# A nanobody against a helical site on a Rhodococcus opacus DUF3263 protein

A surface that mixes hydrophobic and polar groups sets its partner a double problem: cover the greasy side chains, and give every polar group that loses water something in return. The site on the DUF3263 domain-containing protein of Rhodococcus opacus is of this kind, with aromatic, aliphatic, acidic and amide side chains close together on a mostly helical surface. The binder is a 126-residue nanobody.

Target sequence: MNRTDRQIARFVVMWAPFGWPPEDNAFVEFGMTSERLYSRCIEIIAVARRNHDLAHEEQTLVSRLAAVLMRRRVARLSERVA

Starting nanobody: QVQLVESGGGPVEAGGSLRLSCAASGRIVGVAKMAWFRQAPGKEREFLSVLKMSPPMVWIADSVKGRFTMSRDPAKITVYLQMNGLKPEDTAVYYCAARTGGFIIAPIRERGFADWGQGTQVTVSS

In silico complex, binder last:
Amino acid sequence: MNRTDRQIARFVVMWAPFGWPPEDNAFVEFGMTSERLYSRCIEIIAVARRNHDLAHEEQTLVSRLAAVLMRRRVARLSERVA
Amino acid sequence: QVQLVESGGGPVEAGGSLRLSCAASGRIVGVAKMAWFRQAPGKEREFLSVLKMSPPMVWIADSVKGRFTMSRDPAKITVYLQMNGLKPEDTAVYYCAARTGGFIIAPIRERGFADWGQGTQVTVSS
Repeated sequence: MNRTDRQIARFVVMWAPFGWPPEDNAFVEFGMTSERLYSRCIEIIAVARRNHDLAHEEQTLVSRLAAVLMRRRVARLSERVA
Repeated sequence: QVQLVESGGGPVEAGGSLRLSCAASGRIVGVAKMAWFRQAPGKEREFLSVLKMSPPMVWIADSVKGRFTMSRDPAKITVYLQMNGLKPEDTAVYYCAARTGGFIIAPIRERGFADWGQGTQVTVSS
């Protein structure tokens, strides 16, 4: 994985116990809206899953990132139904 | 350790403008983010703005967005808070804060910053 993608994934995974990074945190670290950050994470996972040479730590990071994105998707569906 | 000195506070009439400065000195090499906070009498310290040094990024809190802007001197570790359209509610002690590296993994508040200035008083009369 490239360095920027690794840093974005680490940031989102570290934020996970608090939820999805708010607008201020996402913008200050990466210049992205919360929605753009989400779209970027989808792209990171897709690229990483095509890379058969990922280190074990990178594979674990991508798996954790995917889990965070799934939880966010479920939470957003719950908001619309509630 | 980073020493921070705020300046530019003082009395101002409602609708007026002030520009606050915060000069950093000491072990400044590791400073990654600088921020402005304020504390009105009897209230908790309020986050206003944060600047990431590299690459440059600025966030302004919604409560002052459109009236306050944050910037830095590209040649030195000095940050500014431009305050326009001042109101009596803006009366507070204004603080500069600094943080070394790492992501902020929590809501942005005073606990995220290790170094603080002594503050500068802004008093807005009606």

Residues are numbered sequentially along each chain, without an antibody numbering scheme. All structures and binding effects here are computed rather than measured, and may be mistaken.

At the outset, the binder's CDR3 lies against the target's Phe11, Met14, Trp15 and Phe18 and hydrogen-bonds through its backbone to Trp15, Asn25 and Glu29. CDR2 covers much of the target stretch from Glu23 to Gly31, and Lys33 of CDR1 forms a salt bridge with the target's Glu29. Each variant carries one mutation in the incumbent, the best design so far.

## M57F

Met57 in CDR2 rests against the target's Val28 and Gly31. The M57F variant looks like a worse binder than the incumbent in the prediction. Phenylalanine keeps both contacts and also reaches the target's Phe27, so the contacts alone do not explain the decline. A rigid ring may adapt less well here than flexible methionine.

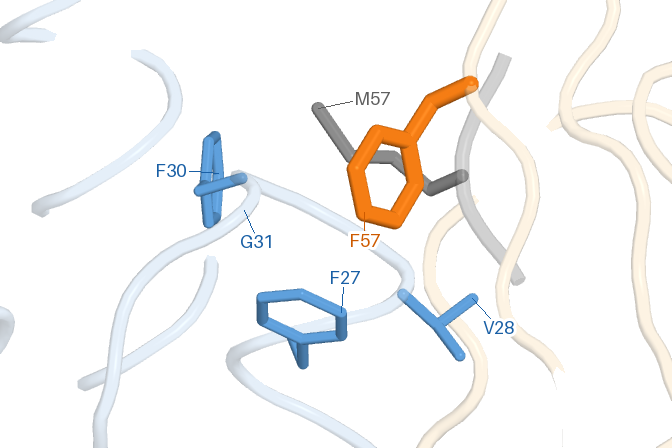
M57F beside target residues Phe27, Val28, Phe30 and Gly31, with the old side chain gray, the new one orange and the target blue. In every panel, a dashed line is a polar contact in that particular model; the description keeps to bonds found in a majority of the models.

## K52H

Lys52 in CDR2 donates a hydrogen bond to the backbone of the target's Glu29. K52H is predicted to make the binder superior to the incumbent, and it is carried forward.

Histidine bonds instead to the backbone of the target's Val28 and lies against Glu29. The surrounding interface adjusts: framework Phe47 now meets the target's Phe27 and Val28, and Trp59 exchanges the target's Asp24 for Phe30, while Met57 loses the target's Gly31 and Ile105 loses its Phe11. A compact ring that both hydrogen-bonds and packs probably seats this region better than a long, mobile lysine.

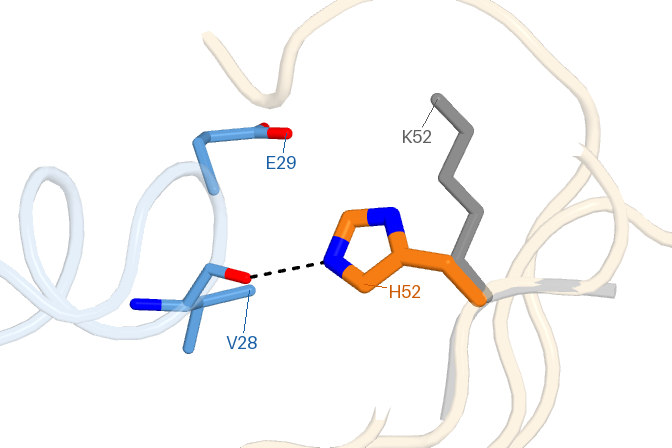
K52H with target residues Val28 and Glu29, the old binder superimposed on the new pose.

## I104K

Ile104 in CDR3 hydrogen-bonds through its backbone to the target's Trp15, Asn25 and Glu29. Relative to the incumbent, I104K is likely to be severely detrimental to binding. The variant has no reliably modelled placement on the target. Lysine has the same backbone groups, so the isoleucine side chain probably matters indirectly, supporting the loop shape and shielding those bonds from water.

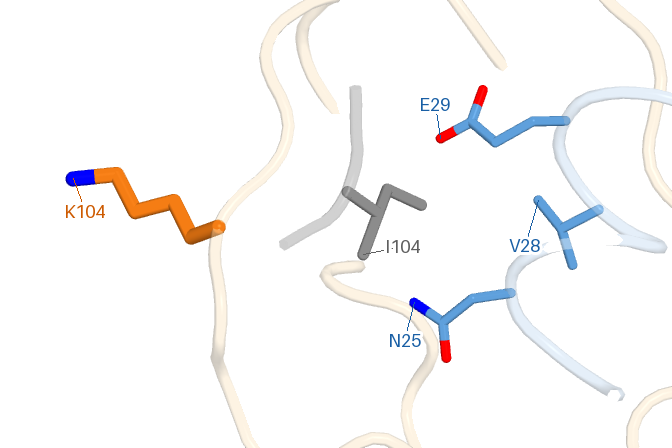
I104K overlaid on the earlier design's pose, with target residues Asn25, Val28 and Glu29.

## P107E

Pro107 in CDR3 only grazes the target's Asn25. In the modelled complex, P107E is a strongly affinity-reducing change, and the pose becomes uncertain. So light a contact hardly accounts for this. Proline may hold the loop in its binding conformation, and glutamate also adds negative charge near an acidic stretch of the target.

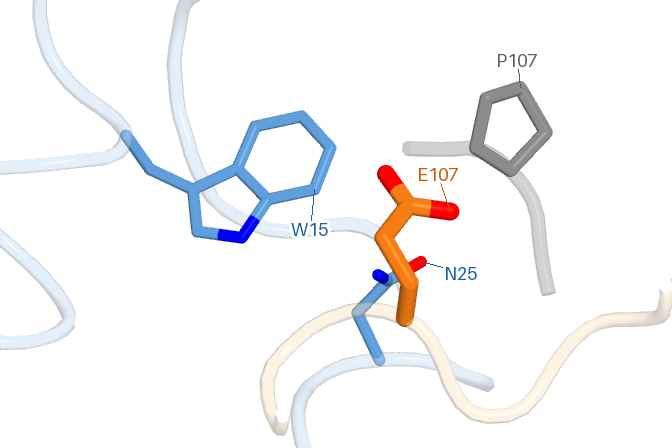
P107E overlaid on the earlier design's pose, with target residues Trp15 and Asn25.

## G102N

Gly102 in CDR3 makes marginal contact with the target's Glu29. The expected effect of G102N on affinity is strongly detrimental. No dependable binding geometry emerges. Glycine allows tight turns and close approaches, and the loop may need that freedom just ahead of the binder's Phe103.

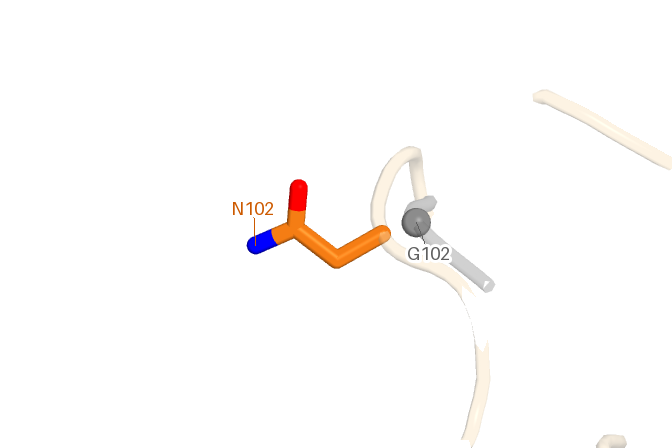
G102N in close-up, with no target residue near enough to be drawn.

## P55S

Pro55 in CDR2 brushes the target's Arg3. The P55S variant looks, by prediction, like a far worse binder than the incumbent. Serine makes no consistent contact with the target. Losing such a faint interaction seems insufficient as a cause; more plausibly, the adjacent Pro55 and Pro56 stiffen the CDR2 turn.

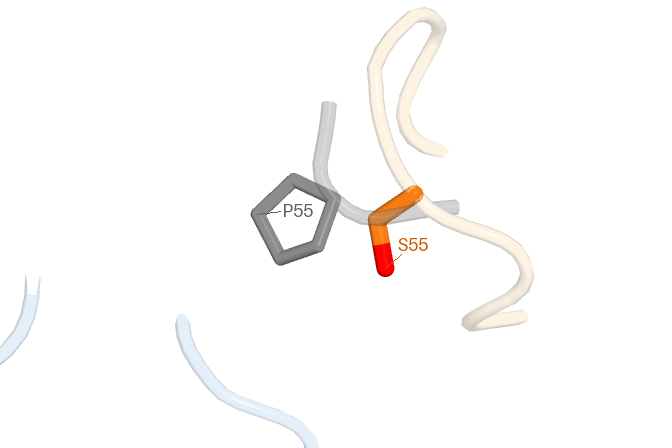
P55S with the old binder superimposed on the new pose, and no target residue near enough to be drawn.

## V50E

Val50 in CDR2 sits against the target's Val28. V50E presumably makes the binder far inferior to the incumbent, and the predicted complex is poorly defined. A carboxylate here would have to shed water to face a hydrocarbon side chain, with the target's Glu29 nearby. Both desolvation and charge repulsion probably count against it.

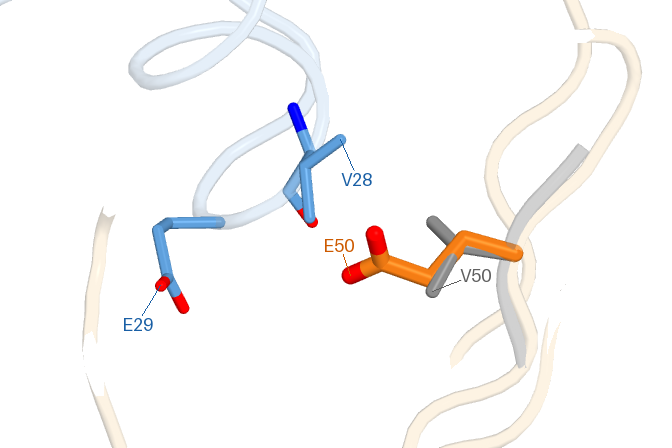
V50E overlaid on the earlier design's pose, with target residues Val28 and Glu29.

## F103A

Phe103 in CDR3 is surrounded by the target's Gln7, Arg10, Phe11, Met14, Glu29 and Phe30. F103A is predicted to be highly detrimental to binding relative to the incumbent. The variant finds no convincing position on the target. The phenyl ring bridges two separate stretches of the target chain, and a methyl group would likely leave that space unfilled.

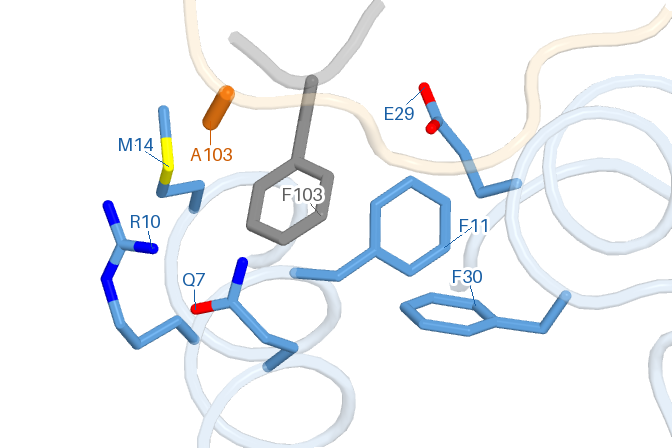
F103A overlaid on the earlier design's pose, with target residues Gln7, Arg10, Phe11, Met14, Glu29 and Phe30.

## I105W

Ile105 in CDR3 nestles against the target's Met14, Trp15 and Phe18. The I105W variant is computed to reduce affinity sharply, and its binding mode is unresolved. Tryptophan is hydrophobic enough for these neighbors, but its broad, flat ring probably cannot fit where a compact branched chain does.

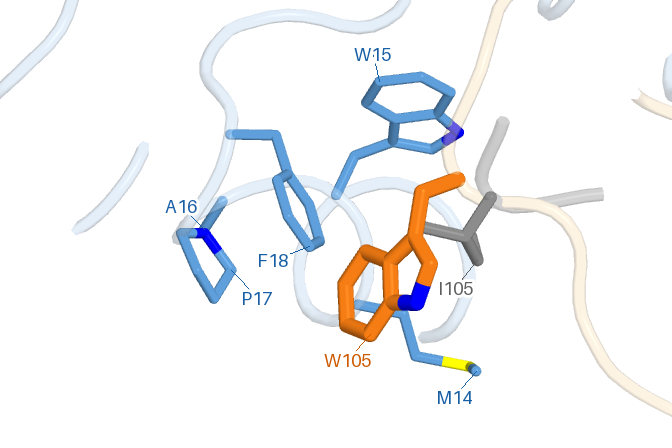
I105W overlaid on the earlier design's pose, with target residues Met14, Trp15, Ala16, Pro17 and Phe18.

## R109E

Arg109 in CDR3 forms a salt bridge with the target's Asp24 in the incumbent. The predicted effect of R109E on affinity is very unfavorable. Glutamate has no lasting contact with the target. Reversing the charge removes the ion pair and probably turns attraction to this acidic patch into repulsion.

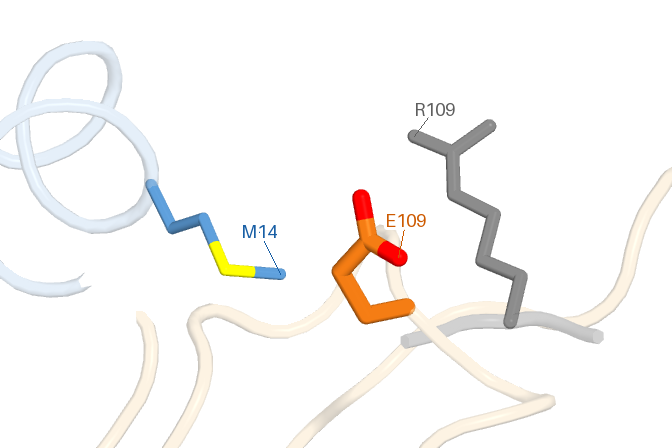
R109E with target residue Met14, the old binder superimposed on the new pose.

## F103W

The binder's Phe103, enclosed by the target's Gln7, Arg10, Phe11, Met14, Glu29 and Phe30, now becomes tryptophan. The F103W variant looks like a much worse binder than the incumbent in the model. The indole touches all the same residues, so the identity of its neighbors does not explain the loss. Taken with F103A, this suggests a pocket closely matched to a phenyl ring.

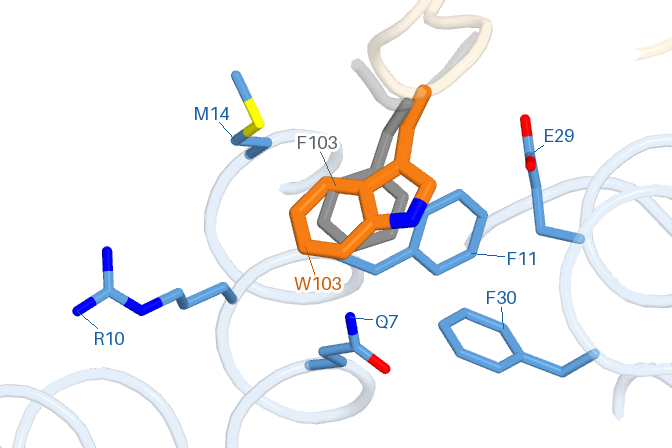
F103W among target residues Gln7, Arg10, Phe11, Met14, Glu29 and Phe30.

## I108P

Ile108 in CDR3 lies across the target's Asp24, Asn25 and Val28. I108P is expected to make the binder greatly inferior to the incumbent. The complex can no longer be modelled with confidence. Proline gives up the reach of isoleucine and, directly after the binder's Pro107, may force an unsuitable bend on the loop.

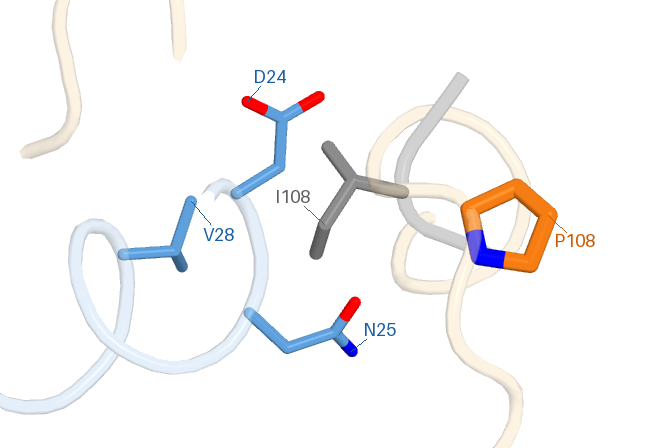
I108P overlaid on the earlier design's pose, with target residues Asp24, Asn25 and Val28.

## I104N

Ile104, the CDR3 residue whose backbone bonds to the target's Trp15, Asn25 and Glu29, now becomes asparagine. I104N is likely to be very harmful to binding compared with the incumbent, and the variant's placement is doubtful. Asparagine is neutral and close to isoleucine in size, so charge and length cannot be the whole problem at this position. Together with I104K, it points to a need for a nonpolar, perhaps beta-branched, side chain.

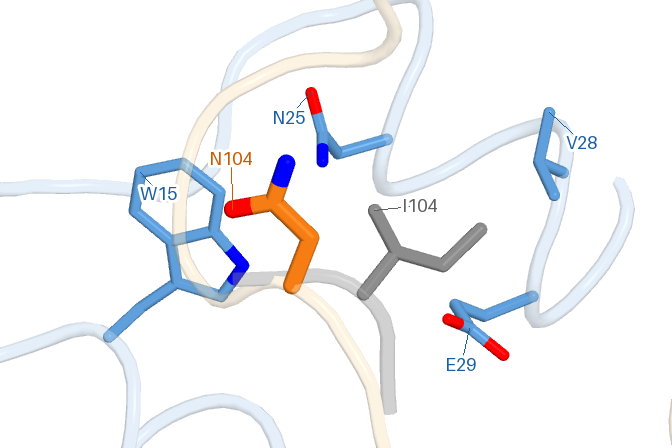
I104N overlaid on the earlier design's pose, with target residues Trp15, Asn25, Val28 and Glu29.

## W59L

Trp59 in CDR2 contacts the target's Phe27, Phe30 and Gly31. In the modelled complex, W59L is an affinity-enhancing change, and it joins K52H in the incumbent. Leucine keeps the target's Phe27 and Gly31 but gives up Phe30, so added contact is not the explanation. A smaller side chain that is still hydrophobic may let the two surfaces settle together more comfortably.

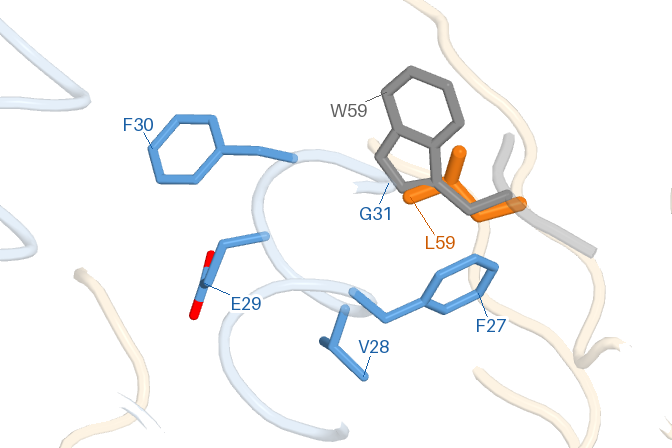
W59L beside target residues Phe27, Val28, Glu29, Phe30 and Gly31.

## I105G

The binder's Ile105, still against the target's Met14, Trp15 and Phe18, becomes glycine. The computed effect of I105G on affinity is severely detrimental. No trustworthy pose results. Glycine presumably leaves the hydrophobic patch uncovered and loosens the loop. With I105W, it suggests that the site wants a side chain of intermediate size.

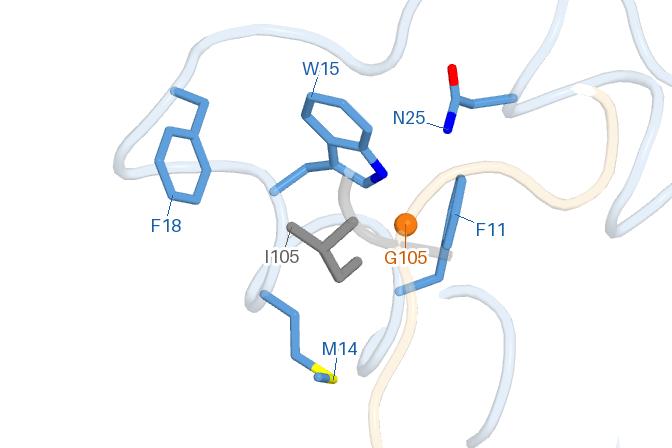
I105G overlaid on the earlier design's pose, with target residues Phe11, Met14, Trp15, Phe18 and Asn25.

## L59S

Leu59 in CDR2 touches the target's Phe27 and Gly31. The L59S variant is predicted to be a far worse binder than the incumbent. Serine retains only the target's Phe27, although the binder's Met57 picks up Phe30. The benefit of shrinking position 59 appears to have a limit: a small hydroxyl side chain probably offers too little nonpolar surface.

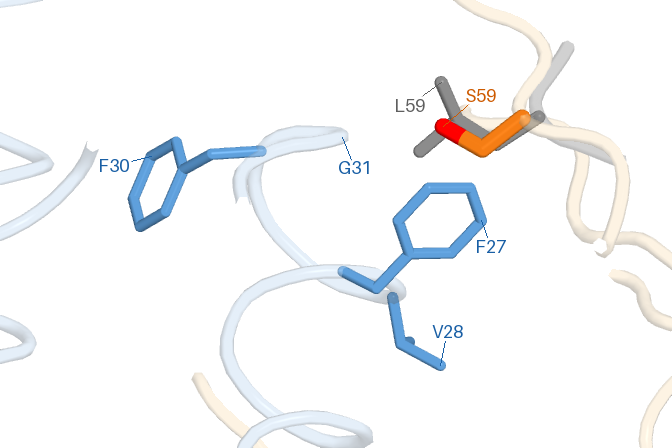
L59S beside target residues Phe27, Val28, Phe30 and Gly31.

## I108V

The binder's Ile108, which spans the target's Asp24, Asn25 and Val28, becomes valine, one carbon shorter. I108V presumably leaves the binder inferior to the incumbent, though the predicted penalty is milder than for proline. Valine reaches the same target residues. It likely preserves the loop's shape while filling the space less completely.

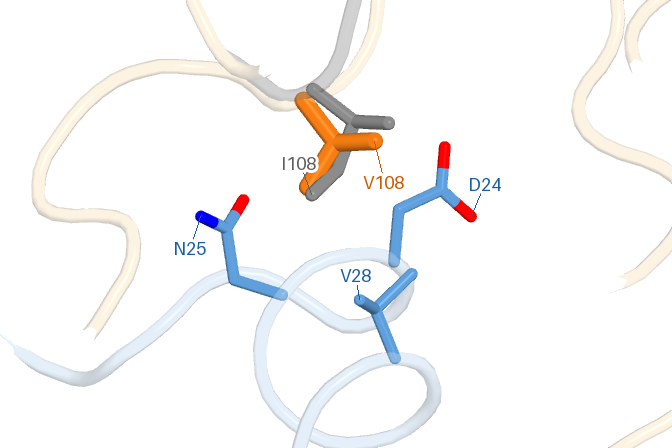
I108V beside target residues Asp24, Asn25 and Val28.

## H52Y

His52 in CDR2 hydrogen-bonds to the backbone of the target's Val28 and rests against Glu29. H52Y is likely to be strongly detrimental to binding relative to the incumbent. The prediction yields no secure arrangement of the complex. Tyrosine is longer than histidine and cannot bend as lysine does, so it may crowd the target while misplacing its hydrogen-bond donor.

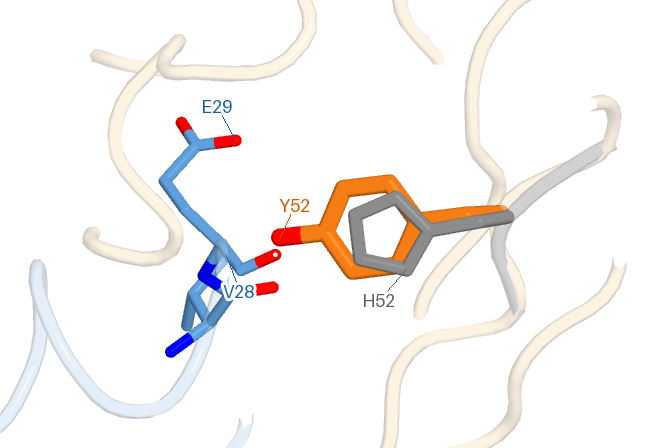
H52Y overlaid on the earlier design's pose, with target residues Val28 and Glu29.

## The resulting design

The best design overall is K52H/W59L, with both mutations in CDR2. It is predicted to bind far better than the starting nanobody, and its interface is modelled with confidence.

Final sequence: QVQLVESGGGPVEAGGSLRLSCAASGRIVGVAKMAWFRQAPGKEREFLSVLHMSPPMVLIADSVKGRFTMSRDPAKITVYLQMNGLKPEDTAVYYCAARTGGFIIAPIRERGFADWGQGTQVTVSS

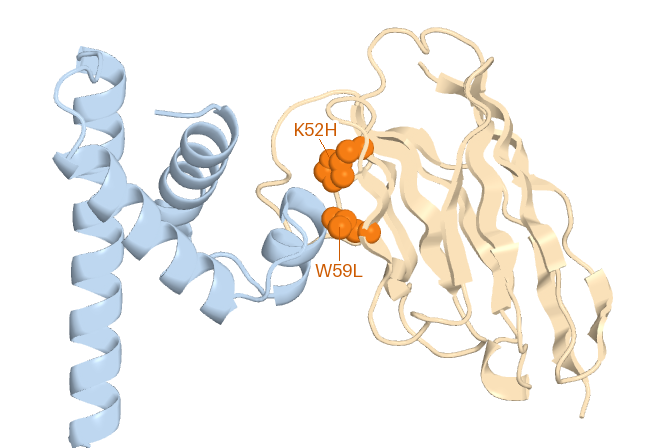
The whole final complex, with the target pale blue, the binder pale orange and the side chains that differ from the start as orange spheres.

## What this target wants

The predictions favor a closely fitted hydrophobic CDR3. Phenylalanine at binder position 103 fills the pocket around the target's Phe11, Met14 and Phe30. Isoleucine at 105 covers the target's Met14, Trp15 and Phe18, and isoleucine at 108 spans its Asp24, Asn25 and Val28. The backbone of the binder's Ile104 and Ala106 supplies hydrogen bonds, with a nonpolar side chain preferred at 104.

Along the target stretch from Phe27 to Gly31, the predictions favor moderate bulk in the binder: valine at 50, histidine at 52 to bond with the target backbone, methionine over phenylalanine at 57, and leucine at 59. Framework Phe47 and the salt bridge from Lys33 to the target's Glu29 complete this face, though neither is tested by mutation.

The predictions also favor retaining the binder's Pro55, Gly102 and Pro107, probably for loop shape, and Arg109, although its salt bridge is not among the final design's main contacts. They disfavor glutamate at 50, 107 and 109, larger rings at 52, 103 and 105, and cutting hydrophobic side chains down to alanine, glycine or serine. On this surface, fit appears to matter more than how many residues a side chain touches.